# Substitutions in a minibinder against a BolA family regulator

The binder covers a helical face, a neighbouring loop and a strand edge on its target, a BolA family transcriptional regulator from Pseudomonadota. This surface mixes nonpolar side chains with charged, mostly basic ones.

Target sequence: MSIIYKVIEEKIINKLKPDVLIISDVSHLHKGHKGVLGMDLDETHFDIKIVSDIFINKSRIERQRIIYKLLKKELDERIHALSLDLSTVREDESKKN

Starting binder, 63 residues: SKYSKKTIELMKEIVREALKKGPSYSALRDIVWDEYGDDEQLMEWVYASPDKVEEIVEKVKNE

In silico complex, binder last:
Amino acid sequence: MSIIYKVIEEKIINKLKPDVLIISDVSHLHKGHKGVLGMDLDETHFDIKIVSDIFINKSRIERQRIIYKLLKKELDERIHALSLDLSTVREDESKKN
Amino acid sequence: SKYSKKTIELMKEIVREALKKGPSYSALRDIVWDEYGDDEQLMEWVYASPDKVEEIVEKVKNE
């Protein structure tokens, strides 16, 4: 388990108290896409699923902005891509059936 | 899906502005956050689509 993974996990748990949290480092799927903006590094691409009722009555962009603000340091220093799946408990329950 | 020509030209302008500050995802993201923070397409572009960011950066550098 990586240092950045742990920081992301701790920040999200402490701030959002999520019912479900799934963090995937998917940097290996993007190795051929290093660009002019940065070097090819591990822990640069994350998929994150969060189920939390703090998202009730919030639009998709409002939910995303909460996460981007929370993780600003990690985004500034390391993360090139952050793909988010953000839902309430009820929204997540409707996906299971 | 594909960005419109209008969106591509806006993305190029954002990249030109960011390159003045140095090449970084942070510079691009700060511009989008401050100026286009409610634009879902641009926010997804700079936070979730590094391959698409790199495409636009390459286009600007080849001008």
């Amino acid at each position: 388990m990586s240092i950045i993974y742990k920081v992301i996990e701790e920040k999200i748990i402490n701030k959002l108290k999520p019912d479900v949290l799934i963090i995937s480092d998917v940097s290996h799927l993007h190795k051929g896409h290093k660009g002019v903006l940065g070097m090819d590094l591990d822990e640069t691409h994350f998929d994150i699923k969060i189920v939390s009722d703090i998202f009730i009555n919030k639009s998709r962009i409002e939910r995303q902005r909460i996460i981007y603000k929370l993780l600003k340091k990690e985004l500034d220093e390391r993360i090139h891509a952050l793909s988010l799946d953000l839902s309430t408990v009820r929204e997540d329950e409707s996906k299971k059936n | 899906s594909k960005y419109s020509k209008k969106t591509i030209e806006l993305m190029k302008e954002i990249v030109r502005e960011a390159l003045k500050k140095g090449p970084s995802y942070s510079a691009l993201r700060d511009i989008v956050w401050d100026e286009y923070g409610d634009d879902e397409q641009l926010m997804e572009w700079v936070y979730a689509s590094p391959d698409k960011v790199e495409e636009i950066v390459e286009k600007v550098k080849n001008e």

All structures and binding outcomes here are computational predictions, and none comes from an assay. Each trial makes substitutions in the working design, meaning the best binder so far, and is compared with it.

Trial 1. D30W replaces a helix 2 salt bridge partner of target K72, and D51T changes a helix 4 residue with no stable contact. The pair is predicted to make a much looser binder. W30 finds no lasting partner, while T51 hydrogen-bonds to target H33. Losing the salt bridge may be the cost, though neither substitution is tested alone.

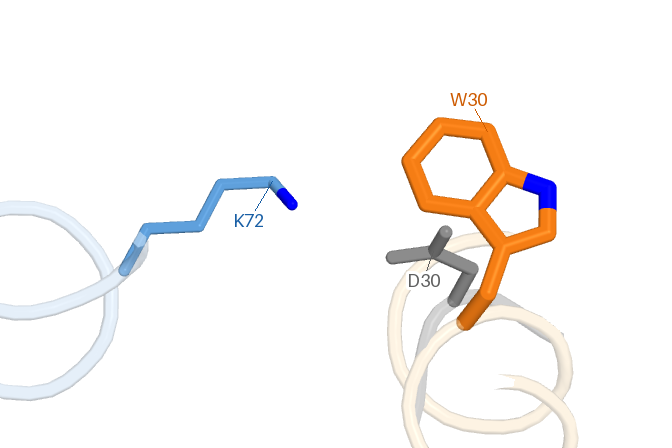
D30W beside target K72, with the old side chain gray, the new one orange and the target blue. Throughout, dashed lines are the polar contacts of just the one model drawn; the description keeps to bonds found in a majority of the models.

Trial 2. Y47S shrinks a helix 3 residue that rests against target Y68 and L75 and shares a backbone hydrogen bond with target L82. With it present, the modelled hold loosens sharply. The binder can no longer be placed reliably, suggesting that the ring anchors it.

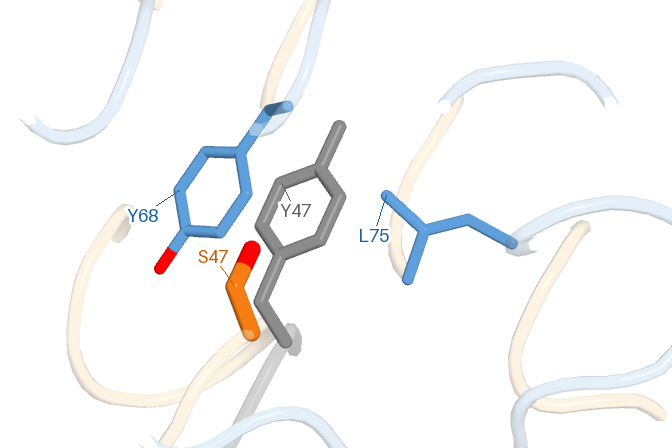
Y47S with target Y68 and L75.

Trial 3. K52D reverses the charge of a helix 4 residue with no lasting target contact. The model says it strengthens the interface, and it joins the working design. D52 also has no steady partner, but binder E54 gains a hydrogen bond to the backbone of target V36. The benefit may be indirect, perhaps from a better charge match to the basic surface.

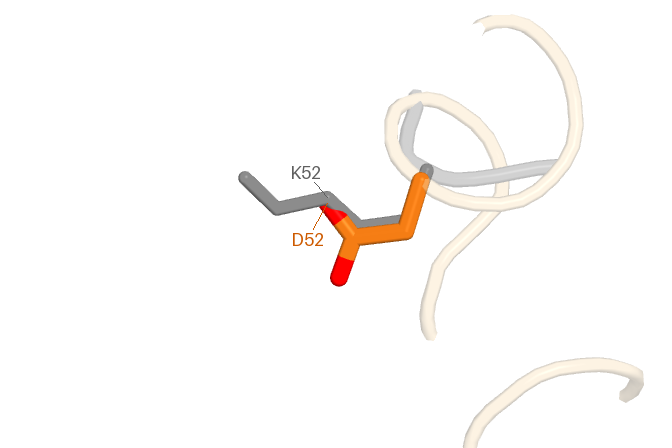
K52D, with no target residue near enough to draw.

Trial 4. P50R replaces a helix 4 proline lying against target H80 and A81. Were the binder to take it on, a large loss of binding would be expected. R50 only grazes target H33 and H45, and binder Y25 leaves target H80. The site probably suits the compact, rigid proline.

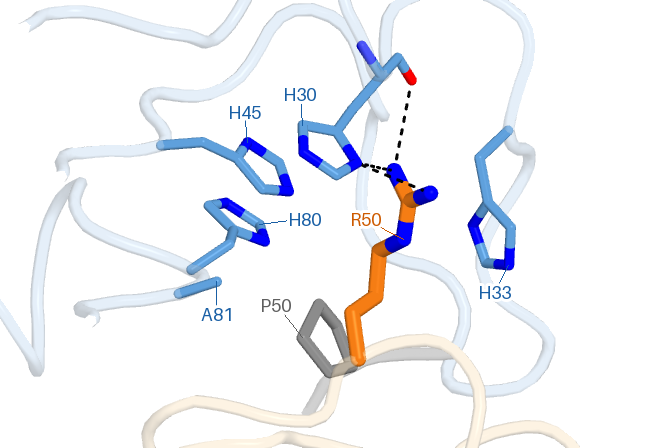
P50R with target H30, H33, H45, H80 and A81.

Trial 5. Y47F removes the hydroxyl from the ring on target Y68 and L75, and E58K reverses a charge that brushes target V36. Together they give a severely compromised predicted affinity. F47 keeps the tyrosine's contacts, and K58 has no stable partner. The contacts do not explain so large a loss.

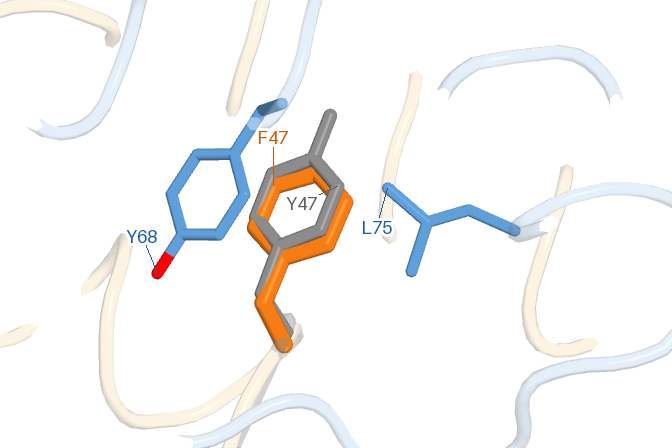
Y47F with target Y68 and L75.

Trial 6. D38P alters a loop residue skimming target I61 and R65, and E40Y replaces a helix 3 salt bridge partner of target R60. The computed annotation is strongly affinity-reducing. P38 makes no lasting contact, while Y40 hydrogen-bonds to target R60 and lies against it and Q64. The lost charge pair or a stiffened loop could be responsible.

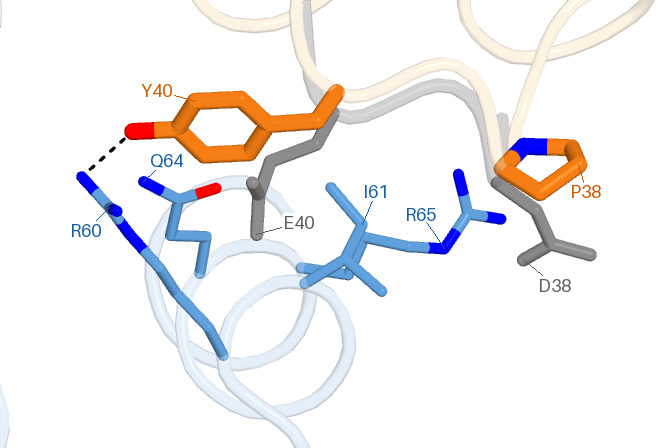
E40Y and D38P with target R60, I61, Q64 and R65.

Trial 7. W33K replaces the helix 2 indole resting on target R65, Y68 and K69, and D51E lengthens a residue now hydrogen-bonded to target H33. The binder is predicted to be far looser. K33 has no steady partner, while E51 bonds to target H30 and leans on H33. Lysine plausibly fits poorly among basic neighbours, though its effect is not isolated.

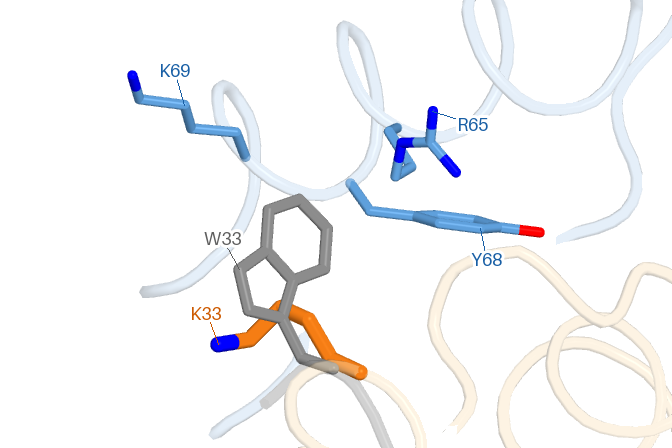
W33K with target R65, Y68 and K69.

Trial 8. D38S changes the residue skimming target I61 and R65, and E54K changes one that touches target G35 and bonds to the V36 backbone. With both present, the predicted hold stays about the same, and neither is kept. S38 grazes target I61, and K54 settles against target H33 and V36, perhaps offsetting the lost bond.

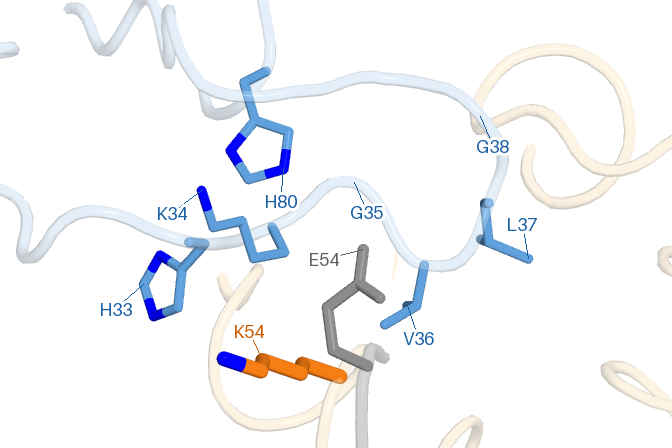
E54K with target H33, K34, G35, V36, L37, G38 and H80.

Trial 9. P23W replaces a loop proline resting on target L37, and D38S again alters the light contact with target I61 and R65. The model says the pair weakens the interface. W23 finds no stable contact, S38 brushes target I61, and binder E54 loses target G35 and V36. Trial 8 makes P23W the likelier cause, without proving it.

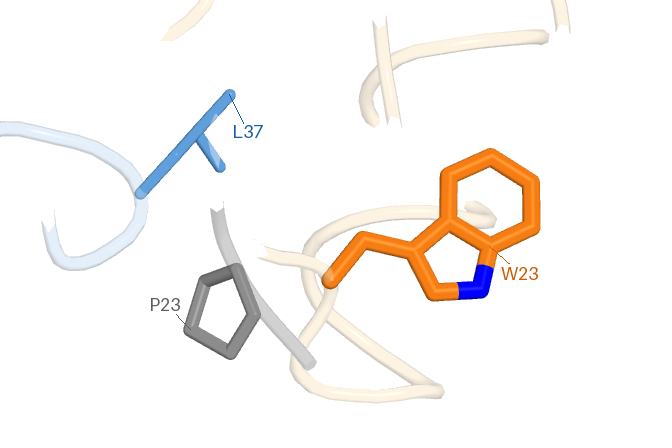
P23W with target L37.

Trial 10. Y47W enlarges the ring lying on target Y68 and L75. Adopting it would bring a large predicted loss of binding. W47 retains both contacts and the backbone bond to target L82, so the contacts offer no explanation. Tyrosine's exact shape or its hydroxyl may matter.

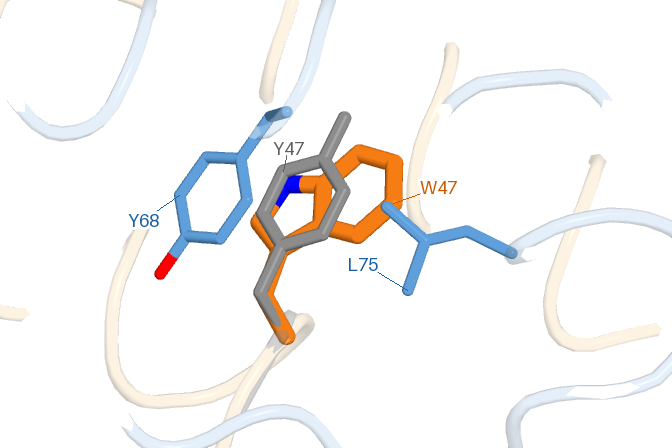
Y47W with target Y68 and L75.

Trial 11. K61A trims a helix 4 lysine that just reaches target V36. Introduced into the binder, it lowers the computed affinity. A61 has no lasting contact, but so small a change at the interface leaves the cause unclear.

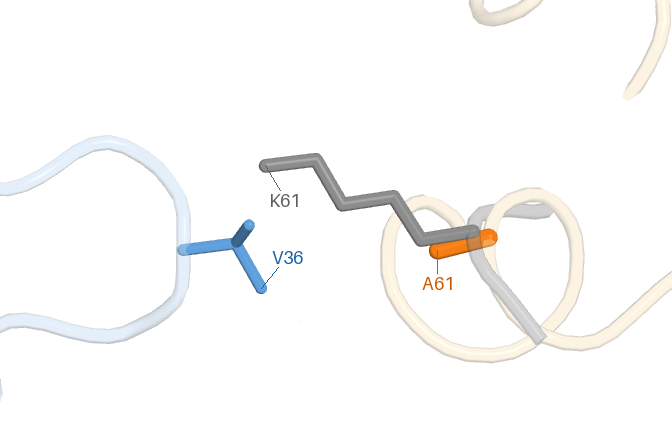
K61A with target V36.

Trial 12. W33E puts an acid in place of the indole on target R65, Y68 and K69. The prediction marks it as strongly affinity-reducing. E33 holds no partner, although binder D38 gains a salt bridge to target R65. With neither lysine nor glutamate engaging this patch, it appears to need broad packing more than charge.

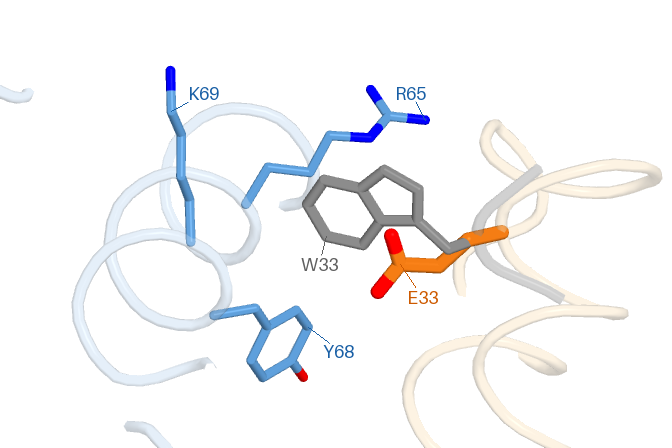
W33E with target R65, Y68 and K69.

Trial 13. R29L replaces a helix 2 arginine hydrogen-bonded to the backbone of target L75, I79 and H80, and E40Q neutralizes the partner of target R60. A much looser binder is expected. No reliable bound arrangement emerges. Each substitution removes a charged group from the interface, and either could contribute.

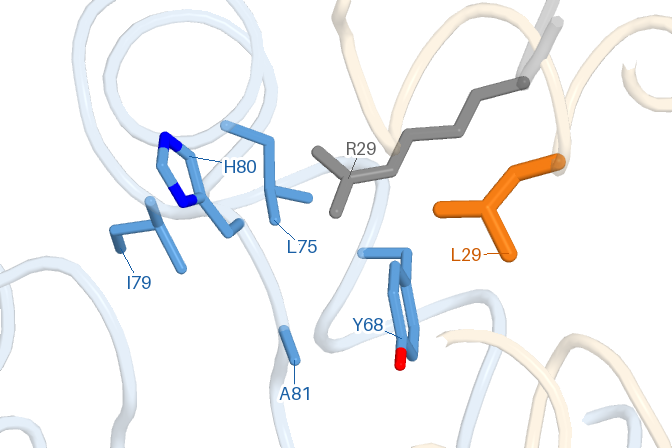
R29L with target Y68, L75, I79, H80 and A81.

Trial 14. R29V removes the same backbone-binding arginine, and M43F replaces a helix 3 methionine nestled against target I61 and Y68. With both in place, the modelled hold loosens greatly. The binder's placement is again uncertain. Valine's side chain cannot donate hydrogen bonds and phenylalanine may crowd its site, but the effects cannot be separated.

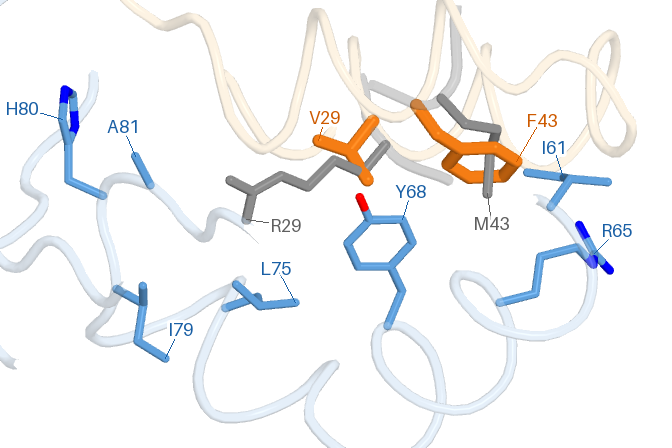
M43F and R29V with target I61, R65, Y68, L75, I79, H80 and A81.

Trial 15. P50L swaps the proline on target H80 and A81 for a larger nonpolar residue. The model says it greatly weakens the interface. L50 touches the same pair, while binder E54 loses target G35 and V36 and binder K61 bonds to the V36 backbone. As with P50R, proline's shaping of helix 4 may be what is missing.

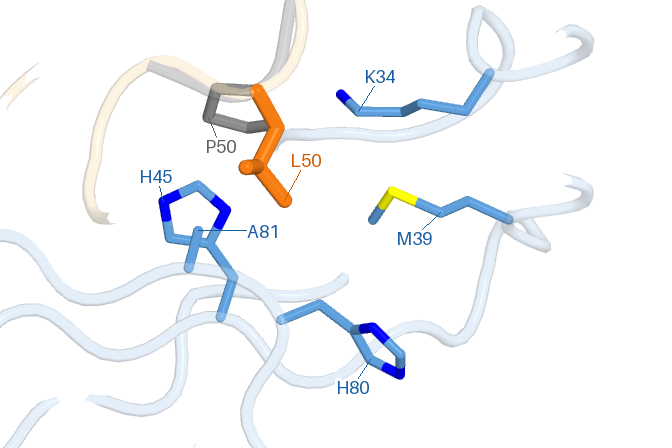
P50L with target K34, M39, H45, H80 and A81.

Trial 16. R29F alone replaces the arginine bonded to the backbone of target L75, I79 and H80. Were the binder to carry it, predicted binding would fall steeply. F29 lies against target L75 and H80 without those bonds, implying that packing cannot stand in for them.

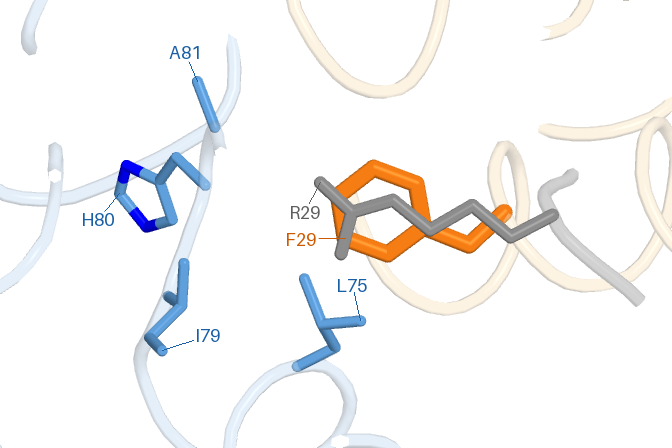
R29F with target L75, I79, H80 and A81.

Trial 17. Y25L replaces a helix 2 ring resting on target L37 and H80, and E44Q neutralizes a helix 3 residue that pairs with target R60 and hydrogen-bonds to Q64. Together they improve the predicted affinity, and both enter the working design. L25 only brushes target H80, and Q44 skims target R60 and Q64, while binder E40 gains a hydrogen bond to Q64. A better seated E40 may help, but the mostly lighter contacts do not clearly explain the gain, and neither substitution can be credited alone.

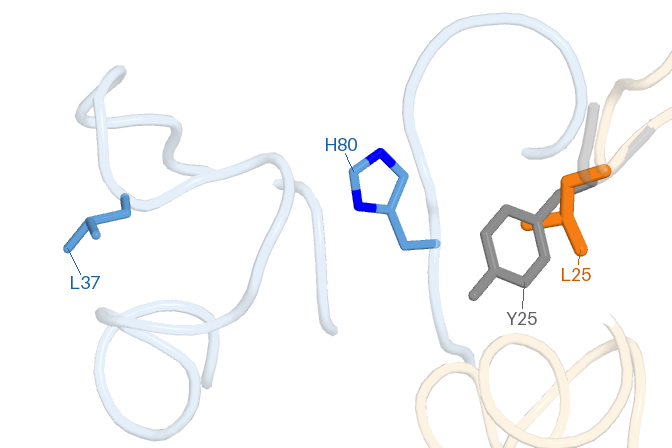
Y25L with target L37 and H80.

Trial 18. L25K changes the leucine brushing target H80, and S26T adds a methyl to the serine hydrogen-bonded to target D76. The computed annotation is affinity-reducing. K25 bonds to the backbone of target I79, while T26 scarcely reaches target D76. The new bond may not repay the lost one, though the substitutions are not tested apart.

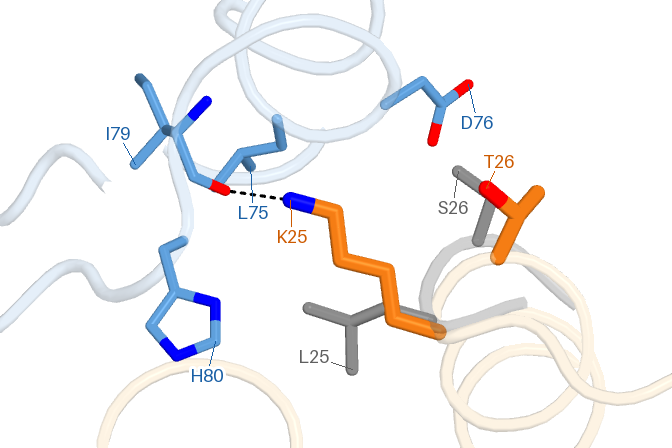
L25K and S26T with target L75, D76, I79 and H80.

The best design overall is that of trial 17. It carries Y25L, E44Q and K52D, has a confidently modelled interface, and is predicted to bind far better than the start.

Final sequence: SKYSKKTIELMKEIVREALKKGPSLSALRDIVWDEYGDDEQLMQWVYASPDDVEEIVEKVKNE

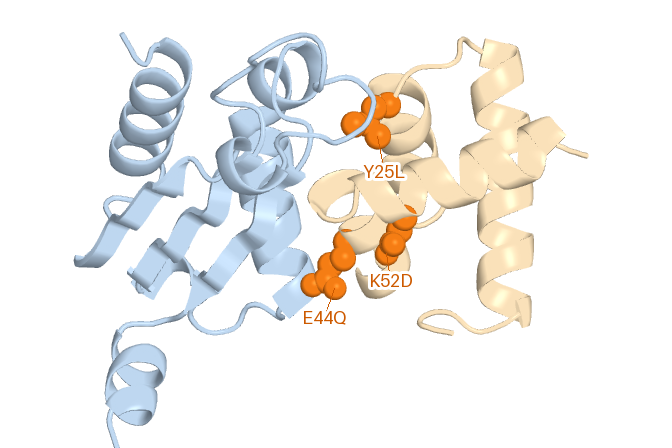
The final complex, with the target pale blue, the binder pale orange and the side chains changed from the start as orange spheres.

Against this target, the predictions favor a binder with arginine at 29 to bond to the target backbone, tryptophan at 33 to cover target R65, Y68 and K69, tyrosine at 47 against target Y68 and L75, and proline at 50 against target A81. A single substitution at each of these positions brings a large predicted loss. With less certainty, because they change only in paired substitutions, the predictions also favor binder S26 for target D76, acids at 30 and 40 for target K72 and R60, and a flexible methionine at 43 for target I61 and Y68.

The predictions disfavor charge at binder position 33, nonpolar replacements at 29, and even substitutes at 47 and 50 that keep the same contacts. The computed gains come from around this core, with an acid at 52 and with leucine at 25 alongside glutamine at 44, although K61A shows that peripheral changes can also carry a cost.